# Point mutants of a minibinder against a DUF4402 domain-containing protein

The binder covered a surface made mostly of β-strands on its target, a DUF4402 domain-containing protein from Gammaproteobacteria. Aliphatic side chains there lay among polar residues and exposed backbone groups, bordered by loops and short helical turns. The 87-residue minibinder met this surface mainly through two helices and the loop between them. All structures and binding outcomes here were predicted, not measured.

Target sequence: MLSKKNILGAAMTAVMMSAAGAAYAGPAVTITFKNLGNETATYKPITNNEISTNAIASPKPALQVEALATSSYRVQNLISPDANAAVARYTIGGKTCVFSTTFINTIVPGSALTGKILKSPKWTKNAEASGGAVCNATITSQNFSTYAWSVEFTMK

Starting binder and first template: MKKLISLENAKEVLEILYEQFVILMGEDGSGDRNIPEIRLSMKIQIENLEELIEDVEDYLENGDPSEAEEMEKVLKEAKRILKILKS

Predicted complex (target, then binder):
Amino acid sequence: MLSKKNILGAAMTAVMMSAAGAAYAGPAVTITFKNLGNETATYKPITNNEISTNAIASPKPALQVEALATSSYRVQNLISPDANAAVARYTIGGKTCVFSTTFINTIVPGSALTGKILKSPKWTKNAEASGGAVCNATITSQNFSTYAWSVEFTMK
Amino acid sequence: MKKLISLENAKEVLEILYEQFVILMGEDGSGDRNIPEIRLSMKIQIENLEELIEDVEDYLENGDPSEAEEMEKVLKEAKRILKILKS
């Protein structure tokens, strides 16, 4: 990670430089939050992971999501091609949903001994309900070339 | 014939794991351990770090003494991250 050396030739350099920013960025997650309830949901980052997600989300998650409305945003970390994480909190009155999704490129055991470090992608998702909320998280797509993914979070 | 991890690969593995650690937990390890998917991802990191530590210790015992100083730096950092993850 310390250098981008060995960019070869003008044509190869142009291709590598076009992708250089993306090559250090991890896979992006596209999040769609759907309020399936009959009251307004409030987006409320509290914990360090939730604050971090809010800081890098684009566009910023809507602070309020009306009944039956949606909010969509994209989260991408720029410091590793091998990981991303997003954590989002929503409330409707006393009901709370904390949603999470991660990507980790796991290092395949033994592979670092062979001269090539092999990686195995793993996506996760969860929805933690409290206060009588009904919360669900579903991965709706995964790109096995870029590792970008989409997740749907629902609350009622 | 037992293979030893190269210094180049040990550094690369450490860099990958450190960057993942920062994304999941922050540089100081202050991430929310109560989020199940963060905990699951931390568990994967712990396993990868334990393997790296084992490989580096094997290198320090059986490998090229001229690389020992740099390998000890890798070992120290891997153990530091592991301690935070297990705390």

Each mutant was compared with the template, the best design up to that point.

(1) N48→V replaced an asparagine in binder helix 2 that lay against target I107 and hydrogen-bonded to its backbone. On balance, predicted binding was unaffected. Valine kept the packing without the hydrogen bond, and binder L17, Q20 and L24 each lost a contact, which suggested some slack in the interface.

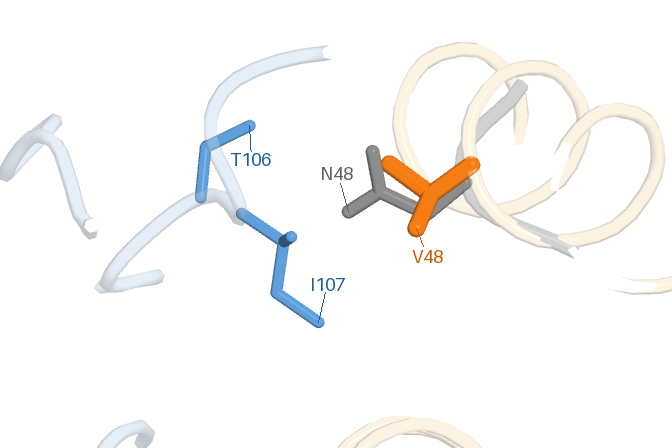
Binder N48→V beside target T106 and I107, with the old side chain in gray, the new one in orange and target residues in blue. Dashes in these pictures mark polar contacts in a single prediction; only those that persist from model to model count as bonds in the text.

(2) D32→E lengthened an acidic residue in the binder's connecting loop that touched target T47 and made a backbone hydrogen bond to target N49. Once it was introduced, the design became a weaker binder in the model. Glutamate kept those contacts and added a hydrogen bond to T47, but came close to target E50. Repulsion between the carboxylates probably outweighed the new bond, and D32 was retained.

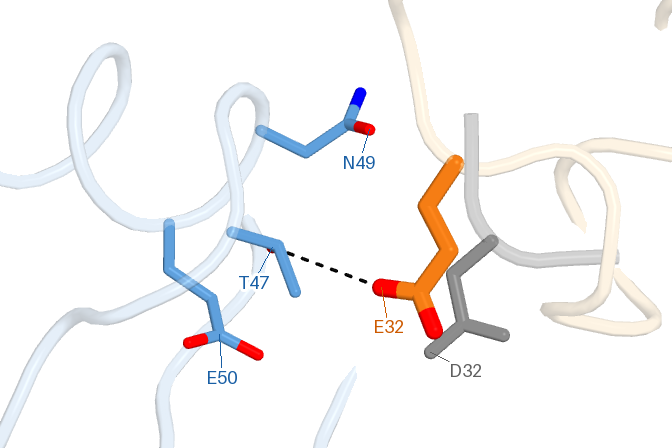
Binder D32→E with target T47, N49 and E50.

(3) I16→T put a smaller, polar residue in binder helix 1, where isoleucine had rested on target D82 and I107. Given this mutation, binding was expected to be unaltered. Threonine reached only I107, and binder Q20 lost its hydrogen bond to the target D82 backbone, apparently at little cost.

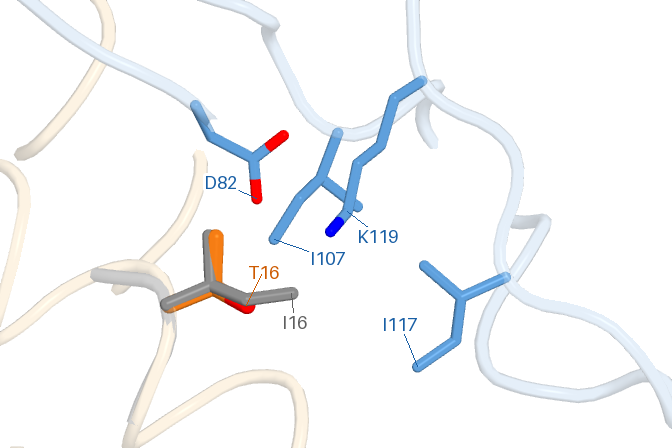
Binder I16→T with target D82, I107, I117 and K119.

(4) E19→K reversed the charge of a helix 1 residue lying against target S80. Set against the template, this mutant was predicted to bind more strongly, and it became the new template. Lysine still touched S80, while binder Q20 gained packing on target D82 and binder L24 lost contact with target I104. These shifts did not clearly explain the gain, although a positive charge may have better suited a target loop containing the acidic D82.

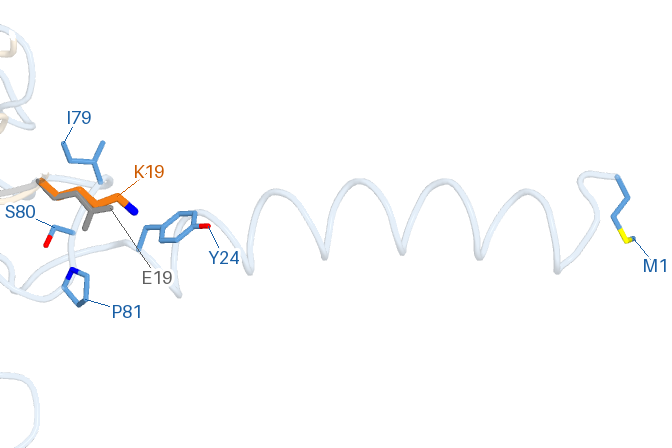
Binder E19→K with target residues including I79, S80 and P81.

(5) V13→I enlarged a helix 1 side chain nestled against target I107 and I117. In short, the prediction was no change in binding. Isoleucine met the same two residues, so its extra carbon seemed to add little to an existing hydrophobic contact.

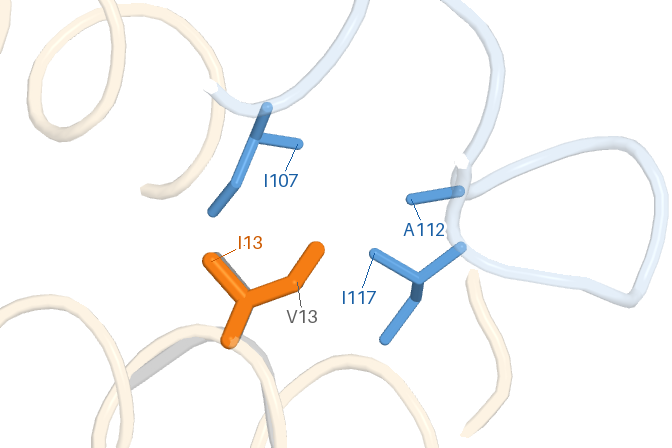
Binder V13→I with target I107, A112 and I117.

(6) E12→D shortened an acidic side chain in helix 1 that leaned on target I117. Computed affinity turned out unchanged. Aspartate only grazed I117, implying that the longer side chain's packing had contributed little.

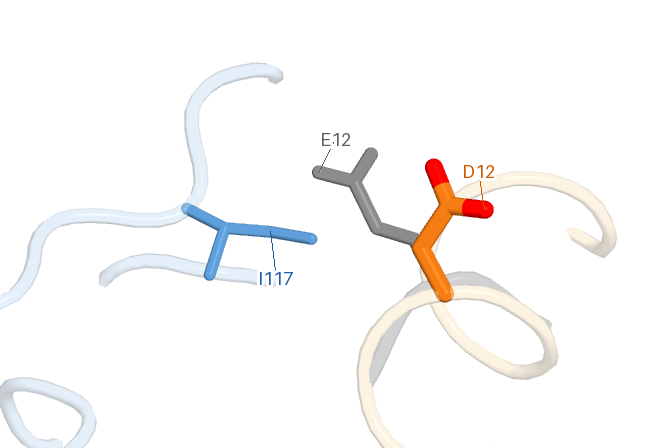
Binder E12→D beside target I117.

(7) V22→F introduced an aromatic ring where helix 1 met target I79. The net result was no effect on modelled binding. Phenylalanine lay on the same isoleucine, and binder K19 gained a hydrogen bond to that residue's backbone. The ring found no additional partner, which may be why its size brought no benefit.

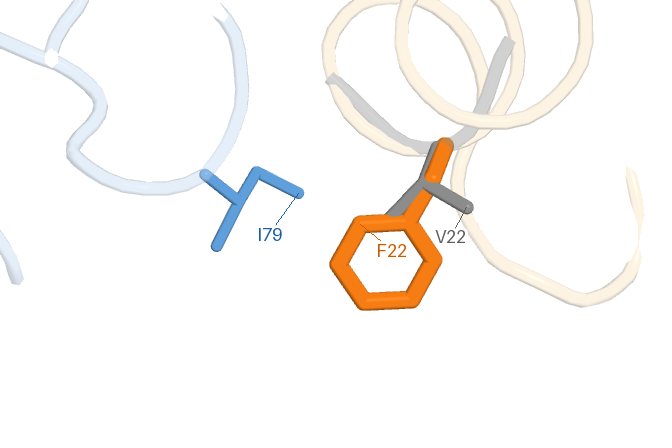
Binder V22→F beside target I79.

(8) E37→L removed a charge near the start of helix 2, where glutamate lay across target T124, K125 and N126. With leucine in place, the design was predicted to bind neither more tightly nor more weakly. Leucine kept those partners and added target S100, T101 and T102. Binder L24 regained target I104, while binder Q20 and L40 each lost a contact. Wider hydrophobic coverage presumably earned little on such polar strands.

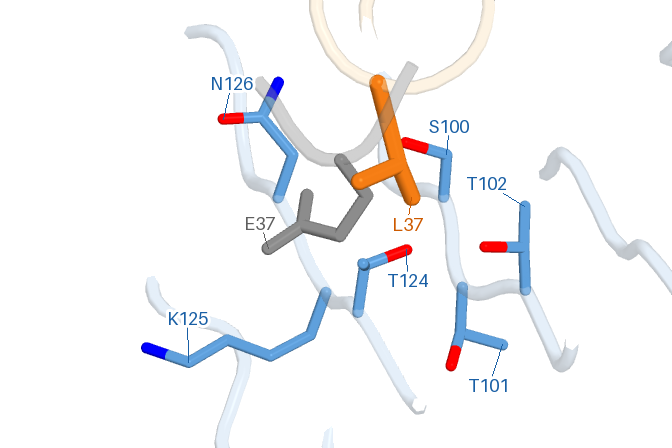
Binder E37→L with target S100, T101, T102, T124, K125 and N126.

(9) I5→W placed a bulky ring in the binder's N-terminal loop, where isoleucine had touched target A112. Given tryptophan, the model expected diminished binding. The ring reached target A112 and L113, and binder L24 and S41 both picked up target I104, so the contacts did not account for the decline. Tryptophan may have been awkward to accommodate at this edge, and I5 was retained.

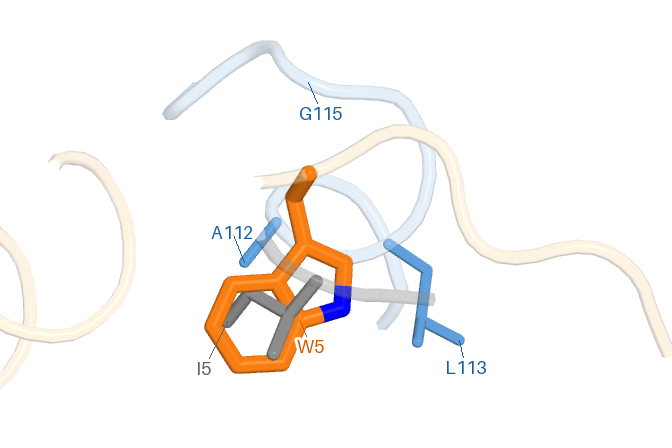
Binder I5→W with target A112, L113 and G115.

(10) K3→M exchanged a lysine in the same loop, which only brushed target L113, for an uncharged chain of similar length. Relative to the template, the mutant was modelled as an equivalent binder. Methionine settled against L113, but this hydrophobic contact was perhaps too peripheral to matter.

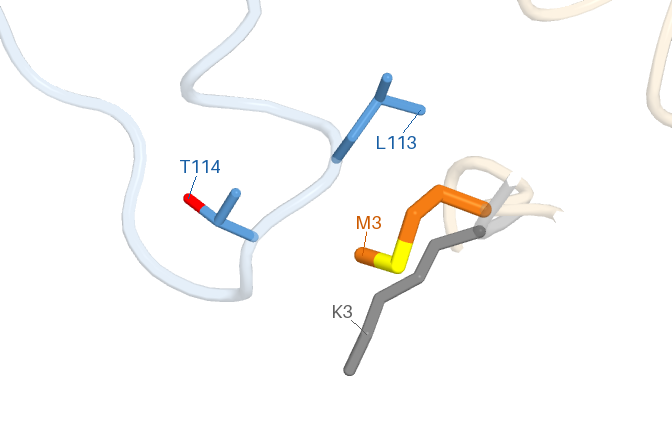
Binder K3→M with target L113 and T114.

(11) L40→K added a positive charge to helix 2, where leucine had rested on target K122. In brief, binding was predicted to stay about the same. The new lysine held no consistent contact with the target, while binder L24 and S41 gained packing on target I104. Its flexible chain may have avoided the like charge by turning toward solvent.

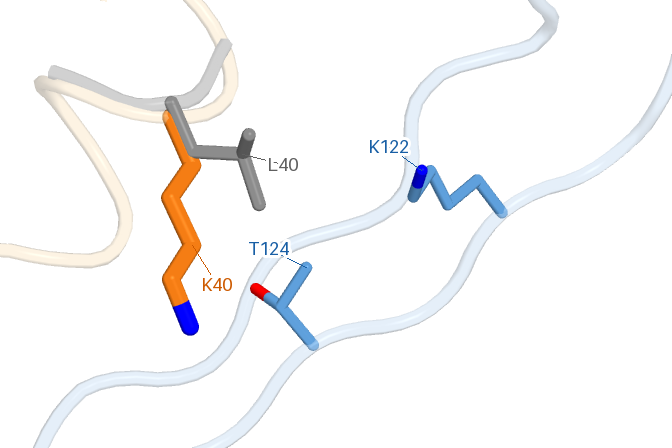
Binder L40→K with target K122 and T124.

(12) V13→Y substituted a large aromatic residue for the helix 1 valine that touched target I107 and I117. Predicted affinity after this mutation was unchanged. Tyrosine contacted target I107 and A112, and neither it nor binder N9 packed against I117. One hydrophobic contact appeared to stand in for another, at a position that had also tolerated isoleucine.

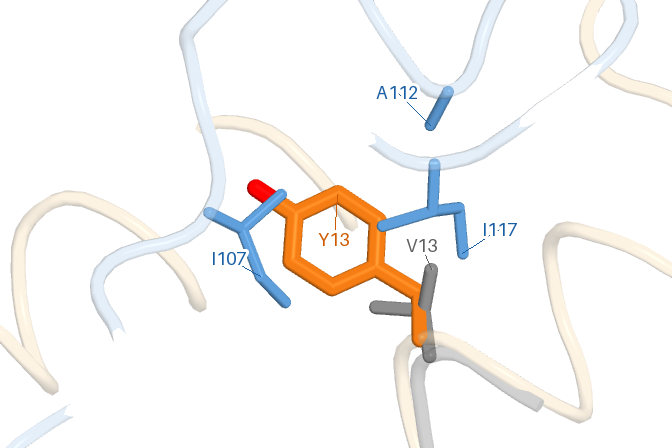
Binder V13→Y with target I107, A112 and I117.

(13) I35→N made a connecting-loop residue polar where it had sat on target V87. The overall prediction was improved binding, and N35 joined K19 in the template. Asparagine only skimmed target V87, V98 and S100, but binder E37 now reached target S100 and binder I38 reached target N49. The benefit may therefore have come from better seating of the loop and the start of helix 2.

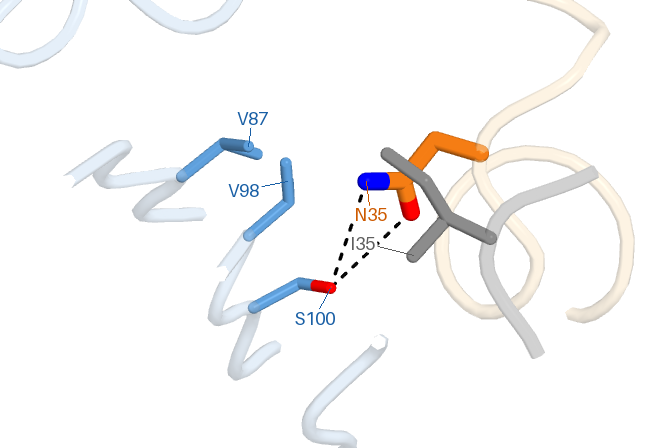
Binder I35→N with target V87, V98 and S100.

(14) L24→S trimmed a helix 1 leucine whose only steady contact in this template was a backbone hydrogen bond to target N49. Once serine was introduced, modelled binding was neither tighter nor weaker. The backbone bond persisted, and binder P36 and L40 gained contacts with target N126 and T124, respectively. The leucine side chain had probably been contributing little.

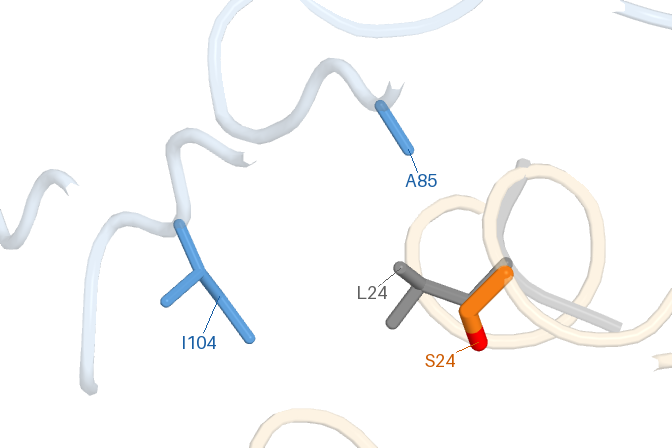
Binder L24→S with target A85 and I104.

(15) E51→V replaced a helix 2 glutamate that lay on target P109 and hydrogen-bonded to the backbone of target G110. With valine there, the expected binding was unaltered. Valine made no lasting contact with the target, suggesting that both interactions with this loop were dispensable.

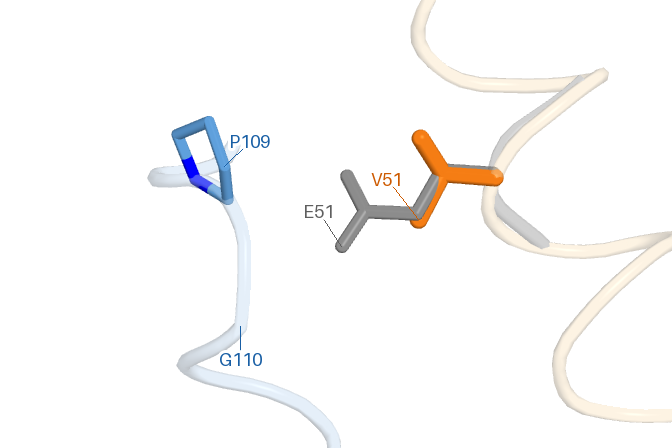
Binder E51→V with target P109 and G110.

(16) L24→F put an aromatic ring in place of the helix 1 leucine that held target N49 through its own backbone. Compared with the template, this mutant was a stronger binder in the prediction, and it was carried forward. Phenylalanine kept the hydrogen bond and packed against target A83, A85, T102 and I104, although binder Q20 lost its packing on target D82. The ring likely filled a shallow, largely hydrophobic hollow that neither leucine nor serine could span.

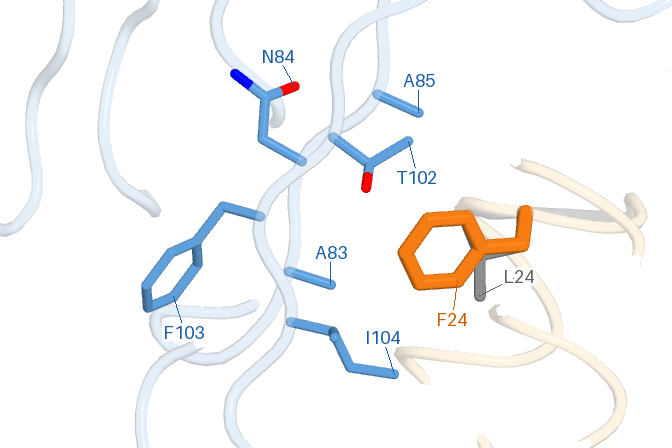
Binder L24→F with target residues including A83, A85, T102 and I104.

(17) N9→D turned an amide into an acid in helix 1, where asparagine had touched target I117 and hydrogen-bonded to the backbone of target A112. In summary, no change in binding was predicted. Aspartate stayed on I117 but lost the bond, consistent with its lack of a side-chain donor. Binder N48 gained packing on target I107, possibly compensating.

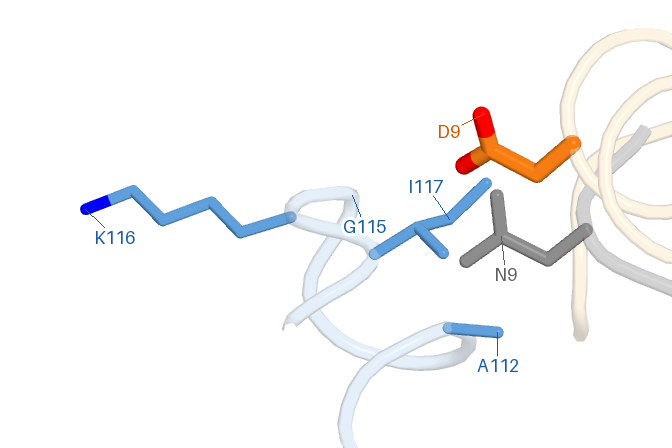
Binder N9→D with target A112, G115, K116 and I117.

(18) I23→E brought a charge to a helix 1 position surrounded by target N77, I79, A83 and N84. Modelled affinity came out unchanged. Glutamate gave up I79, kept the other three and hydrogen-bonded to the backbone of target A85, while binder Q20 regained packing on target D82. The new interactions plausibly offset the lost hydrophobic contact.

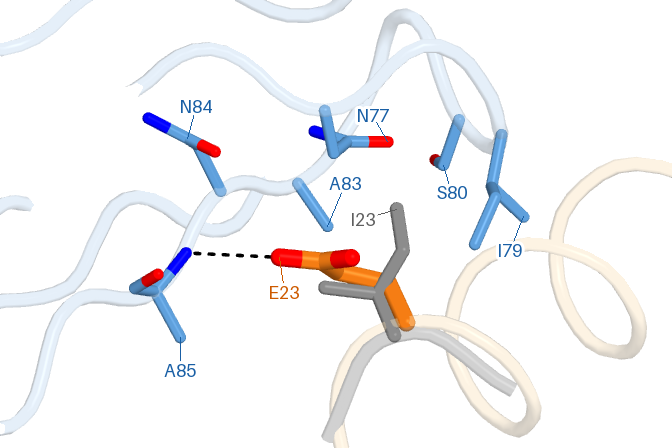
Binder I23→E with target N77, I79, S80, A83, N84 and A85.

The best design overall carried E19→K/L24→F/I35→N. It was predicted to bind far better than the starting design, and its interface was modelled with confidence.

Final sequence: MKKLISLENAKEVLEILYKQFVIFMGEDGSGDRNNPEIRLSMKIQIENLEELIEDVEDYLENGDPSEAEEMEKVLKEAKRILKILKS

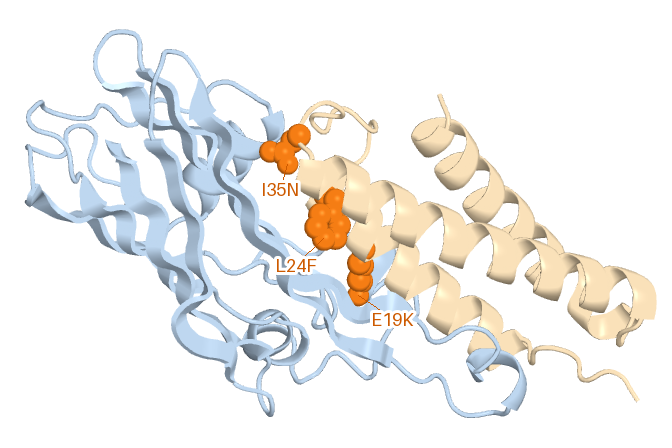
The final complex, with the target in pale blue, the binder in pale orange and the side chains of E19→K/L24→F/I35→N as orange spheres.

Taken together, the predictions favored an aromatic ring at binder position 24 over target A83, A85, T102 and I104, and lysine rather than glutamate at position 19 beside target I79 and S80. They also favored a small polar amide over isoleucine at position 35, where asparagine hydrogen-bonded to target S100 in the final model. Around these, binder Q20 bonded to the backbone of target D82 and N105, and the aliphatic binder residues L17 and I44 covered target I107 and I104, respectively, although none of the three was mutated.

Binder positions 3, 9, 12, 13, 16, 22, 23, 37, 40, 48 and 51 tolerated the single substitutions tried, and extra contacts alone did not reliably raise predicted affinity. The predictions favored keeping a short side chain at position 32 and a moderate aliphatic one at position 5, avoiding a longer acid near target E50 and a bulky tryptophan against target A112 and L113.